Engineer: A tryptophan on a surface loop marks this site on the target, a glutathione peroxidase from flowering plants. The binder is a 64-residue minibinder.

Target sequence: MLFVAIQLMLHLSSILDDSHSLWKNWVVFNAIATGTFRPQDAKGNDVNLSTYKGKVLLIVNVASQCGLTNSNYTELTQLYEKYKNQGLEILAFPCNQFGSQEPGTNEEIQEFVCTRFKAEYPVFDKVEVNGDNAAPIYKYMKSVKGSLFGDNIKWNFSKFLVNKEGEVVDRYAPTTSPLSIEKDIKKLLEKA

Starting binder: SEELIKKLKEAIEEAQAEIDHLERMIKKAEASGDPKGFIDYLKDERQHYKEYKKKLEKLLKKLQ

How do they meet?

Analyst: The structures are computed, and so is every effect on binding; nothing is measured. On binder helix 1, H21, L22 and M25 rest against target T175. On helix 2, F38 meets target L68 and W155, Y41 lies against target K154, W155 and P174, and E45 forms a salt bridge with that lysine. Binder H48 touches target F149, while Y49 and Y52 cover target L148 and F149.

Engineer: After the binder mutations L22F, Y49H and Y52H, does binding go down?

Analyst: Yes, predicted binding drops, and the starting design remains the current lead. The variant has no reliable placement. Swapping both tyrosines for smaller, more polar histidines may leave target L148 and F149 poorly covered, though L22F could also contribute.

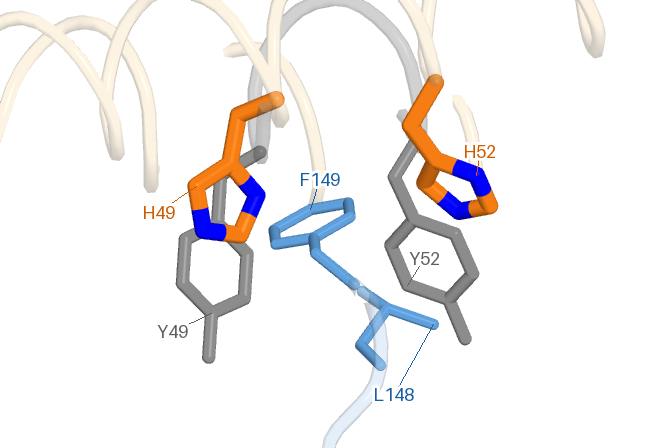
Binder Y52H and Y49H beside target L148 and F149, with old side chains gray, new ones orange and target residues blue. The close-ups each come from a single predicted structure, whose polar contacts are dashed; the text goes by what most predictions agree on, which may be fewer bonds.

Engineer: What do F38V and Y41W do to the strength of the complex?

Analyst: They weaken it greatly in the prediction. Both original rings lean on target W155. Shrinking one and enlarging the other may spoil that fit, but the new arrangement is uncertain.

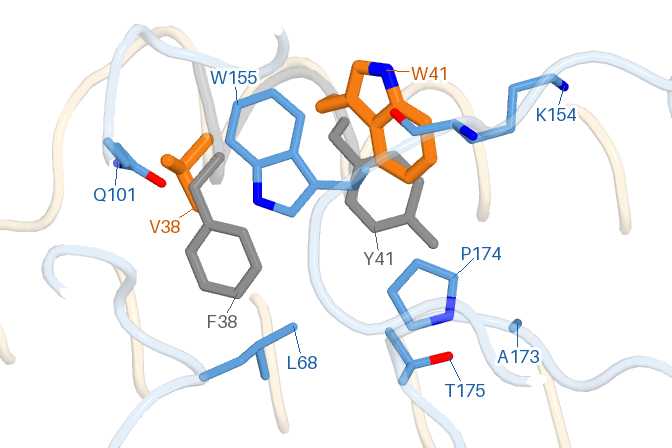
Y41W and F38V overlaid on the earlier pose, near target L68, K154, W155 and P174.

Engineer: Do Y41R, K55R and L59F make the binder stick better?

Analyst: No, modelled binding is far worse, with no dependable docking. Binder K55 and L59 have no lasting target contact, so suspicion falls on Y41R, which replaces a packed ring with a positive charge beside target K154.

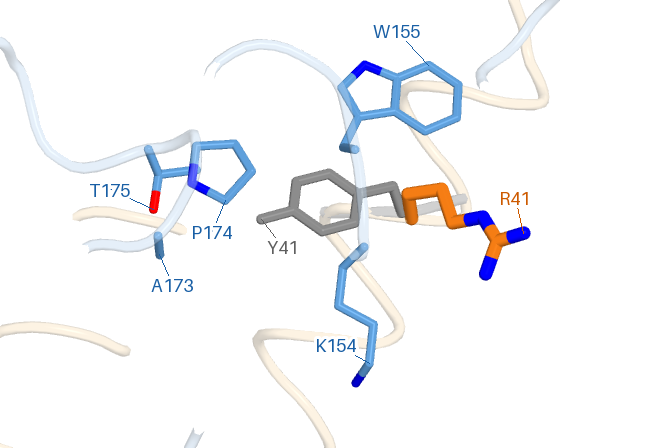
Y41R overlaid on the earlier pose, near target K154, W155 and P174.

Engineer: How do K7M, H48D and K54A look for binding?

Analyst: Unremarkable: predicted binding is about unchanged, and they are not kept. Binder D48 still touches target F149 and adds a salt bridge to target K154, without evident net benefit. Binder positions 7 and 54 stay off the interface.

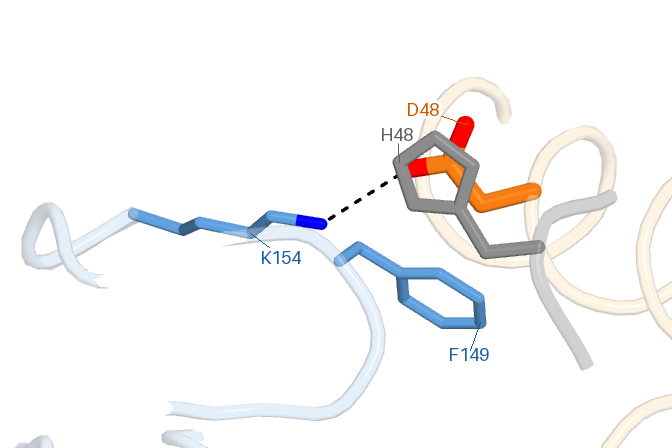
H48D beside target F149 and K154.

Engineer: Do H48M, Y49A and L56M damage the interface?

Analyst: Yes, binding is expected to suffer badly, and the binder's position becomes unclear. Alanine removes the ring covering target L148 and F149, a plausible cause. However, H48M also alters a contact with F149, and binder L56 originally grazes target L8.

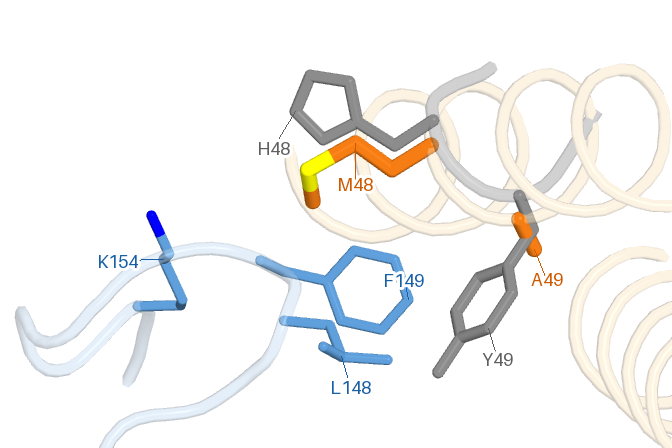
H48M and Y49A beside target L148, F149 and K154.

Engineer: After P35L, G37A and F38D, does binding fall?

Analyst: No, predicted binding rises sharply, and this becomes the current lead. Binder D38 trades the phenylalanine's packing on target L68 and W155 for hydrogen bonds to target Q101 and the G67 backbone. Binder A37 settles against W155, which glycine only brushed, while L35 in the binder's loop skims target Q65 and Q101. A carboxylate suits such hydrogen-bond donors and alanine favors a helix, so both may help; this round cannot separate them.

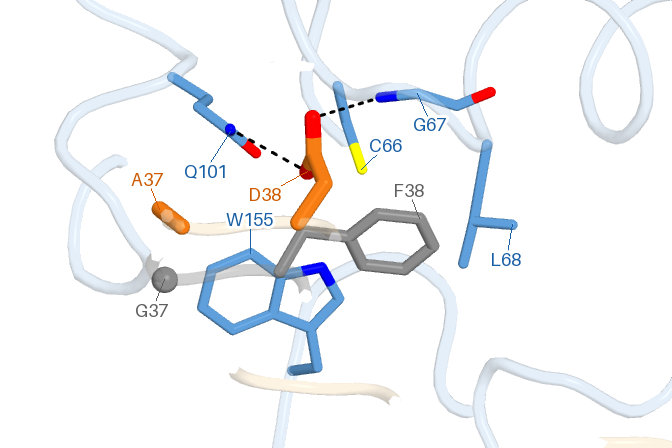
F38D and G37A beside target G67, L68, Q101 and W155.

Engineer: What do M25Q, L35Y and Y41I do to this new complex?

Analyst: They are predicted to weaken it severely, leaving no trustworthy pose. Branched isoleucine probably cannot reproduce tyrosine's broad contact with target K154, W155 and P174. Binder M25, which rests on target T175, also turns polar, so the cause is not isolated.

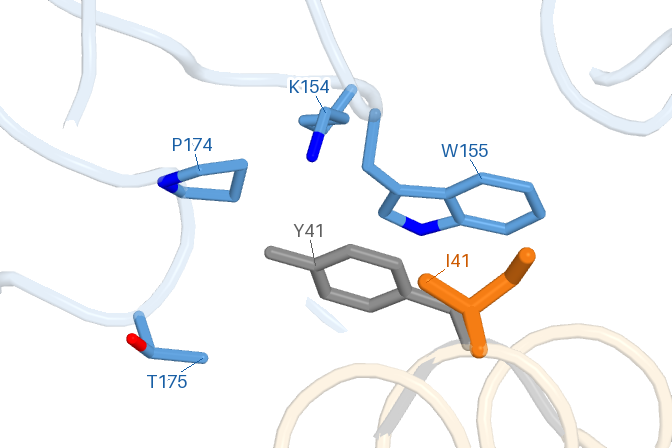
Y41I overlaid on the earlier pose, near target K154, W155 and P174.

Engineer: Do D38Y, H48Y and Y49W give a better grip?

Analyst: No, the computed grip is much worse, and no clear placement emerges. D38Y removes the carboxylate that bonds to target G67 and Q101, and the larger rings at binder positions 48 and 49 may crowd target F149.

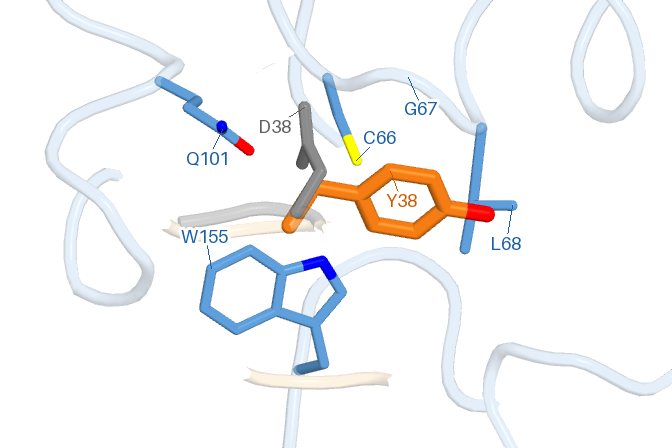
D38Y overlaid on the earlier pose, near target G67, Q101 and W155.

Engineer: How does binding look with A37D and H48D?

Analyst: About level in the prediction, so the current lead stands. Binder D37 keeps alanine's contact with target W155 and reaches target G99, and binder D38 now touches W155 too. Binder D48 stays on target F149, and both it and E45 gain salt bridges to target K154. The added contacts bring no clear advantage.

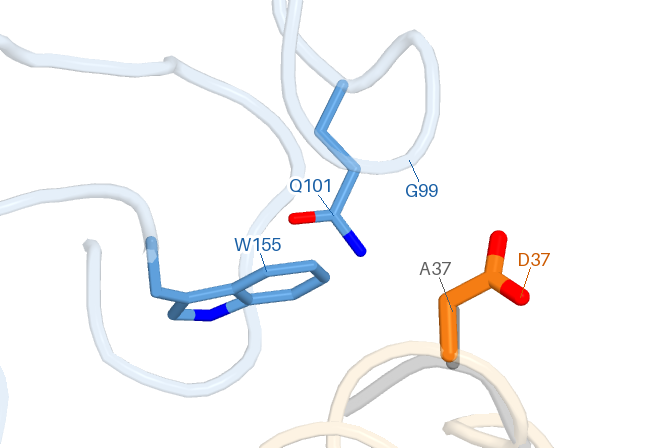
A37D beside target G99, Q101 and W155.

Engineer: Do L35A and Y52H harm the interface?

Analyst: No, binding is predicted to benefit, and both are carried forward. Binder H52 lies against target L148 and F149 as tyrosine did, while A35 still grazes target Q101 but no longer Q65. These contacts do not explain the gain.

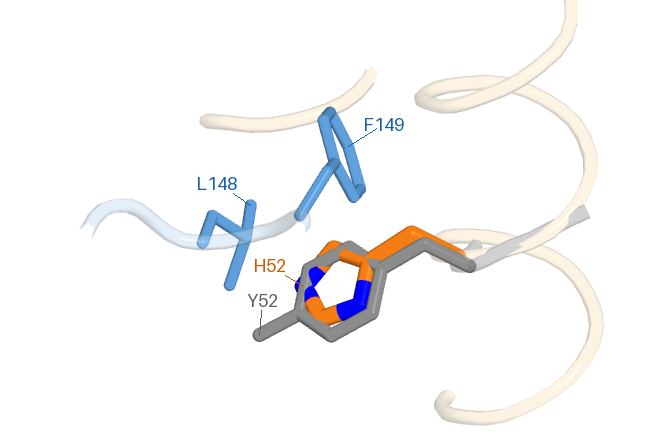
Y52H beside target L148 and F149.

Engineer: With Y41E and H48E, does binding decline?

Analyst: Yes, modelled binding declines steeply. Binder E41 retains target W155 but loses the tyrosine's packing on K154 and P174. Binder E48 stays on target F149 and pairs with K154, and binder D38 gains a hydrogen bond to W155. Those polar additions apparently cannot replace the ring.

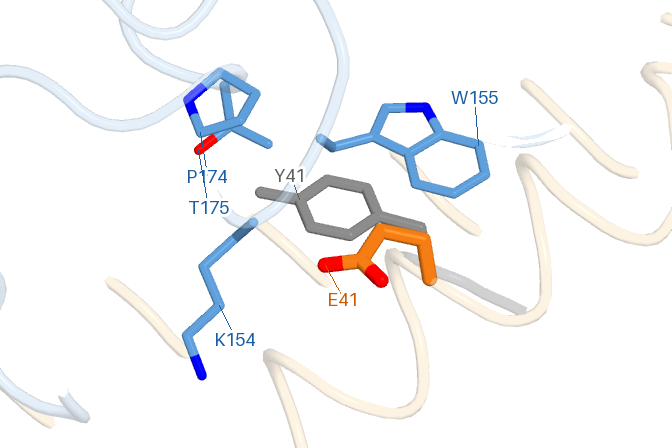
Y41E beside target K154, W155 and P174.

Engineer: What effect do L22A, A37G and D38P have on the complex?

Analyst: A large predicted weakening, with no settled binding mode. Proline cannot make aspartate's hydrogen bonds to target G67 and Q101, and glycine gives up the methyl against target W155. Binder L22 only brushes target T175 in the current lead, so it may matter less.

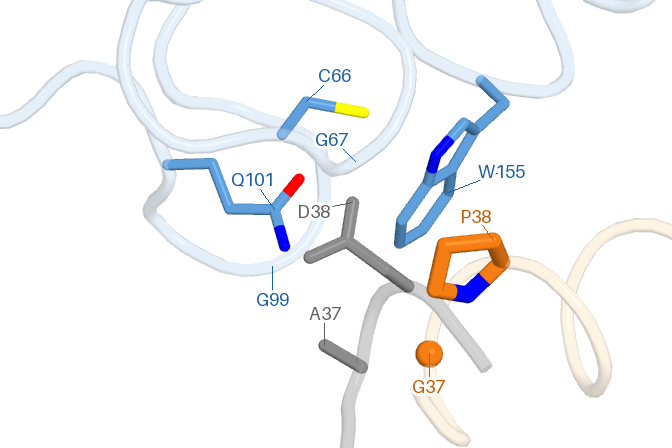
D38P and A37G beside target G67, Q101 and W155.

Engineer: Does the binder hold on better with L22F and D38T?

Analyst: No, it is expected to hold far worse, and its placement is unreliable. Threonine can hydrogen-bond, but it is neutral and branched, and may not engage target G67 and Q101 as aspartate does. L22F, near target T175, may share the blame.

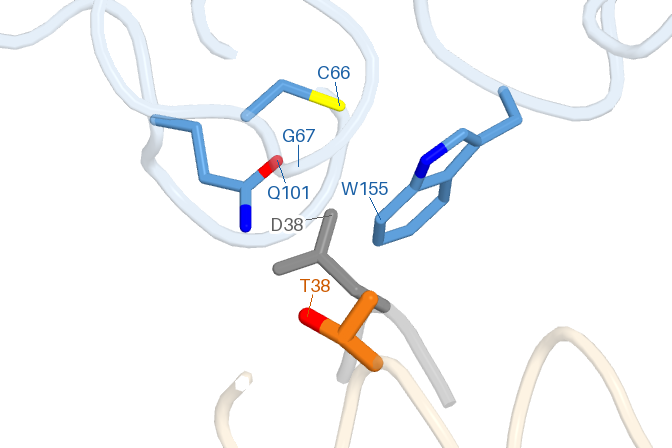
D38T overlaid on the earlier pose, near target G67, Q101 and W155.

Engineer: How do L22Y, H48D and L59Q look?

Analyst: Promising: predicted binding improves, and all three enter the current lead. Where leucine grazed target T175, binder Y22 packs against it and forms a hydrogen bond, and binder H21 gains a hydrogen bond there too. Binder D48 touches target F149 without a salt bridge here, and Q59 stays off the interface. Earlier rounds containing H48D were level, which points toward Y22 without proving it.

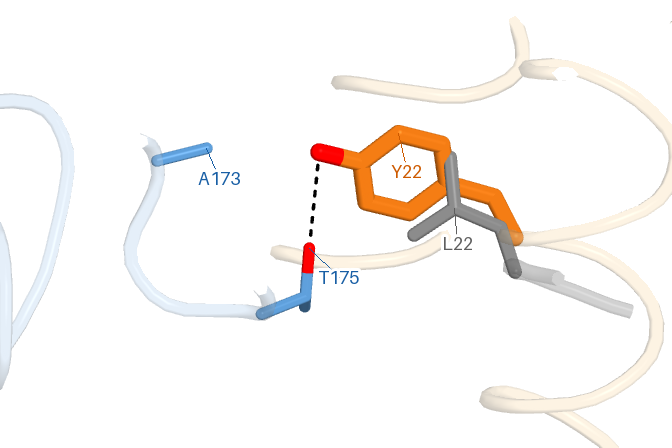
L22Y beside target A173 and T175.

Engineer: Is the interface damaged by H21S, M25L and D48W?

Analyst: Yes, computed binding suffers heavily. Binder S21 loses histidine's hydrogen bond and packing with target T175, probably because serine is too short. Binder L25 and W48 keep their respective contacts with target T175 and F149, but binder Y49 slips off target L148, perhaps displaced by the bulky tryptophan.

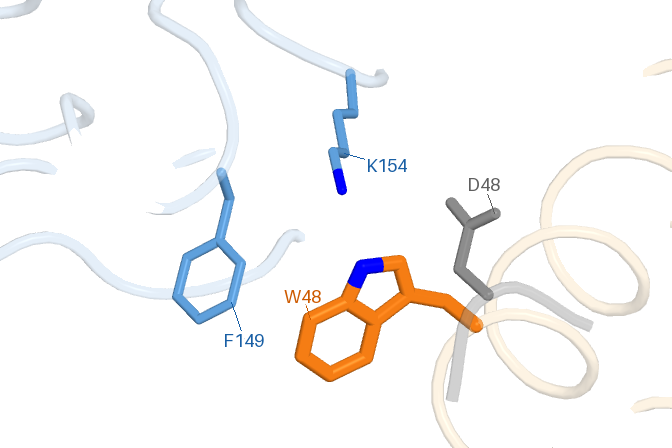
D48W beside target F149 and K154.

Engineer: After A37R, E45D and D48I, does binding drop?

Analyst: Yes, predicted binding drops a long way, with no credible pose. Shortening binder E45 may break its salt bridge to target K154, arginine may crowd target G99 and W155, and isoleucine may fit poorly against target F149.

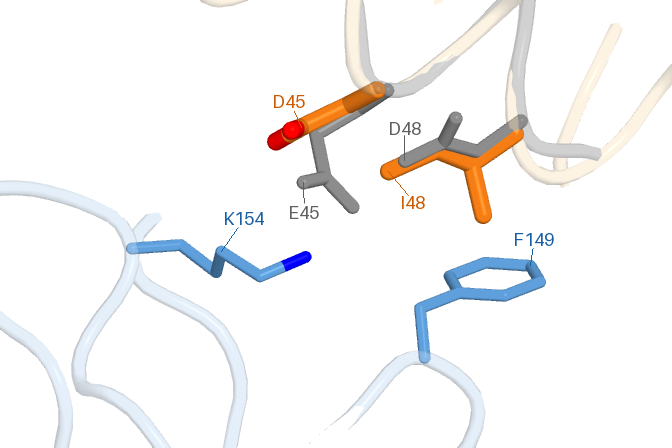
E45D and D48I overlaid on the earlier pose, near target F149 and K154.

Engineer: What do A37M, Y41D and H52L do to binding strength?

Analyst: They reduce it greatly in the prediction, and the new contacts cannot be trusted. Losing the binder Y41 ring from target K154, W155 and P174 is a likely cause, so this says little about whether leucine suits target L148 and F149.

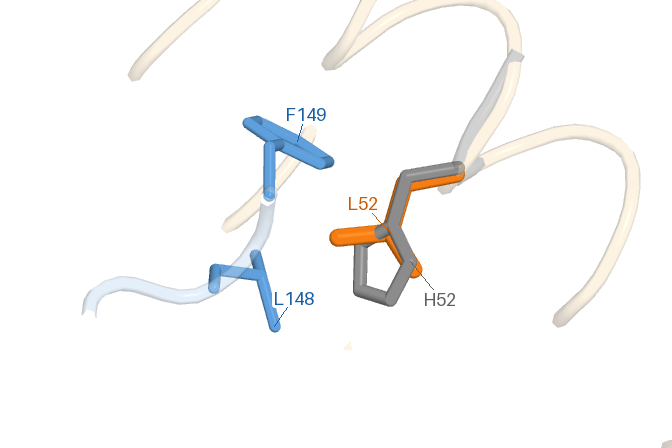
H52L overlaid on the earlier pose, near target L148 and F149.

Engineer: Do H21Q, D38I and Y41I make it bind more tightly?

Analyst: No, modelled binding is far weaker, and the docking is uncertain. Isoleucine offers no side-chain hydrogen bonds to target G67 or Q101, the ring against target W155 is gone, and glutamine may not match histidine at target T175. Any of these could contribute.

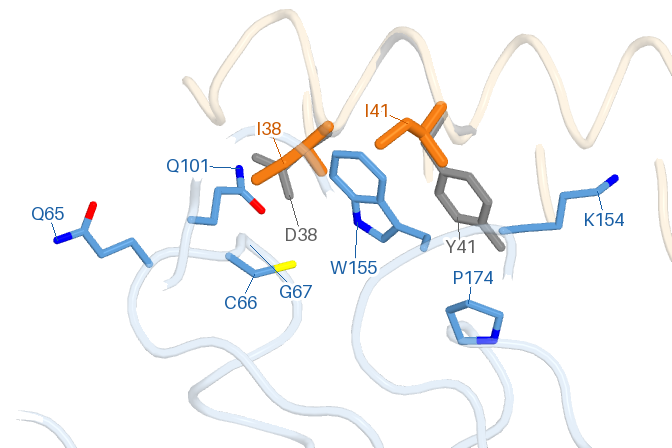
D38I and Y41I overlaid on the earlier pose, near target G67, Q101, K154, W155 and P174.

Engineer: Which design comes out best overall?

Analyst: The one carrying L22Y, P35A, G37A, F38D, H48D, Y52H and L59Q. Its predicted binding is far better than the start's, and its interface is modelled with confidence.

Final binder: SEELIKKLKEAIEEAQAEIDHYERMIKKAEASGDAKADIDYLKDERQDYKEHKKKLEKQLKKLQ

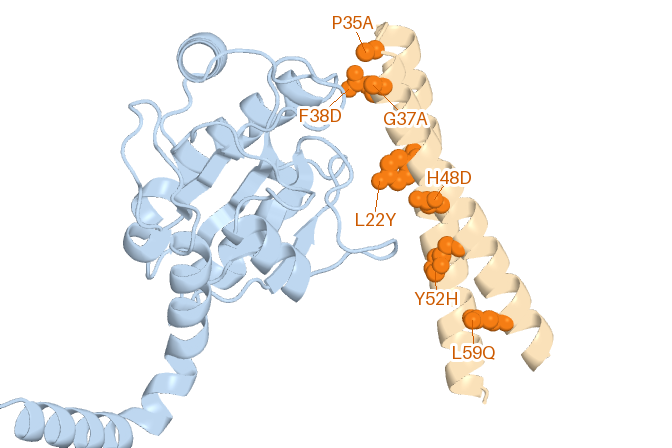
The whole final complex, with the target pale blue, the binder pale orange and side chains that differ from the start as orange spheres.

Engineer: What does this target want from a binder?

Analyst: The predictions favor aspartate at binder position 38, bonding to target Q101 and the G67 backbone, with a small alanine beside it at 37. They favor tyrosine at 41 against target K154, W155 and P174, and glutamate at 45 to reach that lysine. Around target T175, they favor binder H21 and Y22, which both pack and hydrogen-bond, supported by M25. Target L148 and F149 suit rings, supplied by binder Y49 and H52, while binder position 48 accepts histidine or aspartate.

Because the mutations come in groups, individual preferences remain inferences. Still, every variant that replaces binder Y41, Y49 or the acquired D38 is predicted to bind worse, as is each that changes H21, M25 or E45. The predictions favor leaving those in place, avoiding bulky replacements at 48, and not trading aromatic packing for extra salt bridges.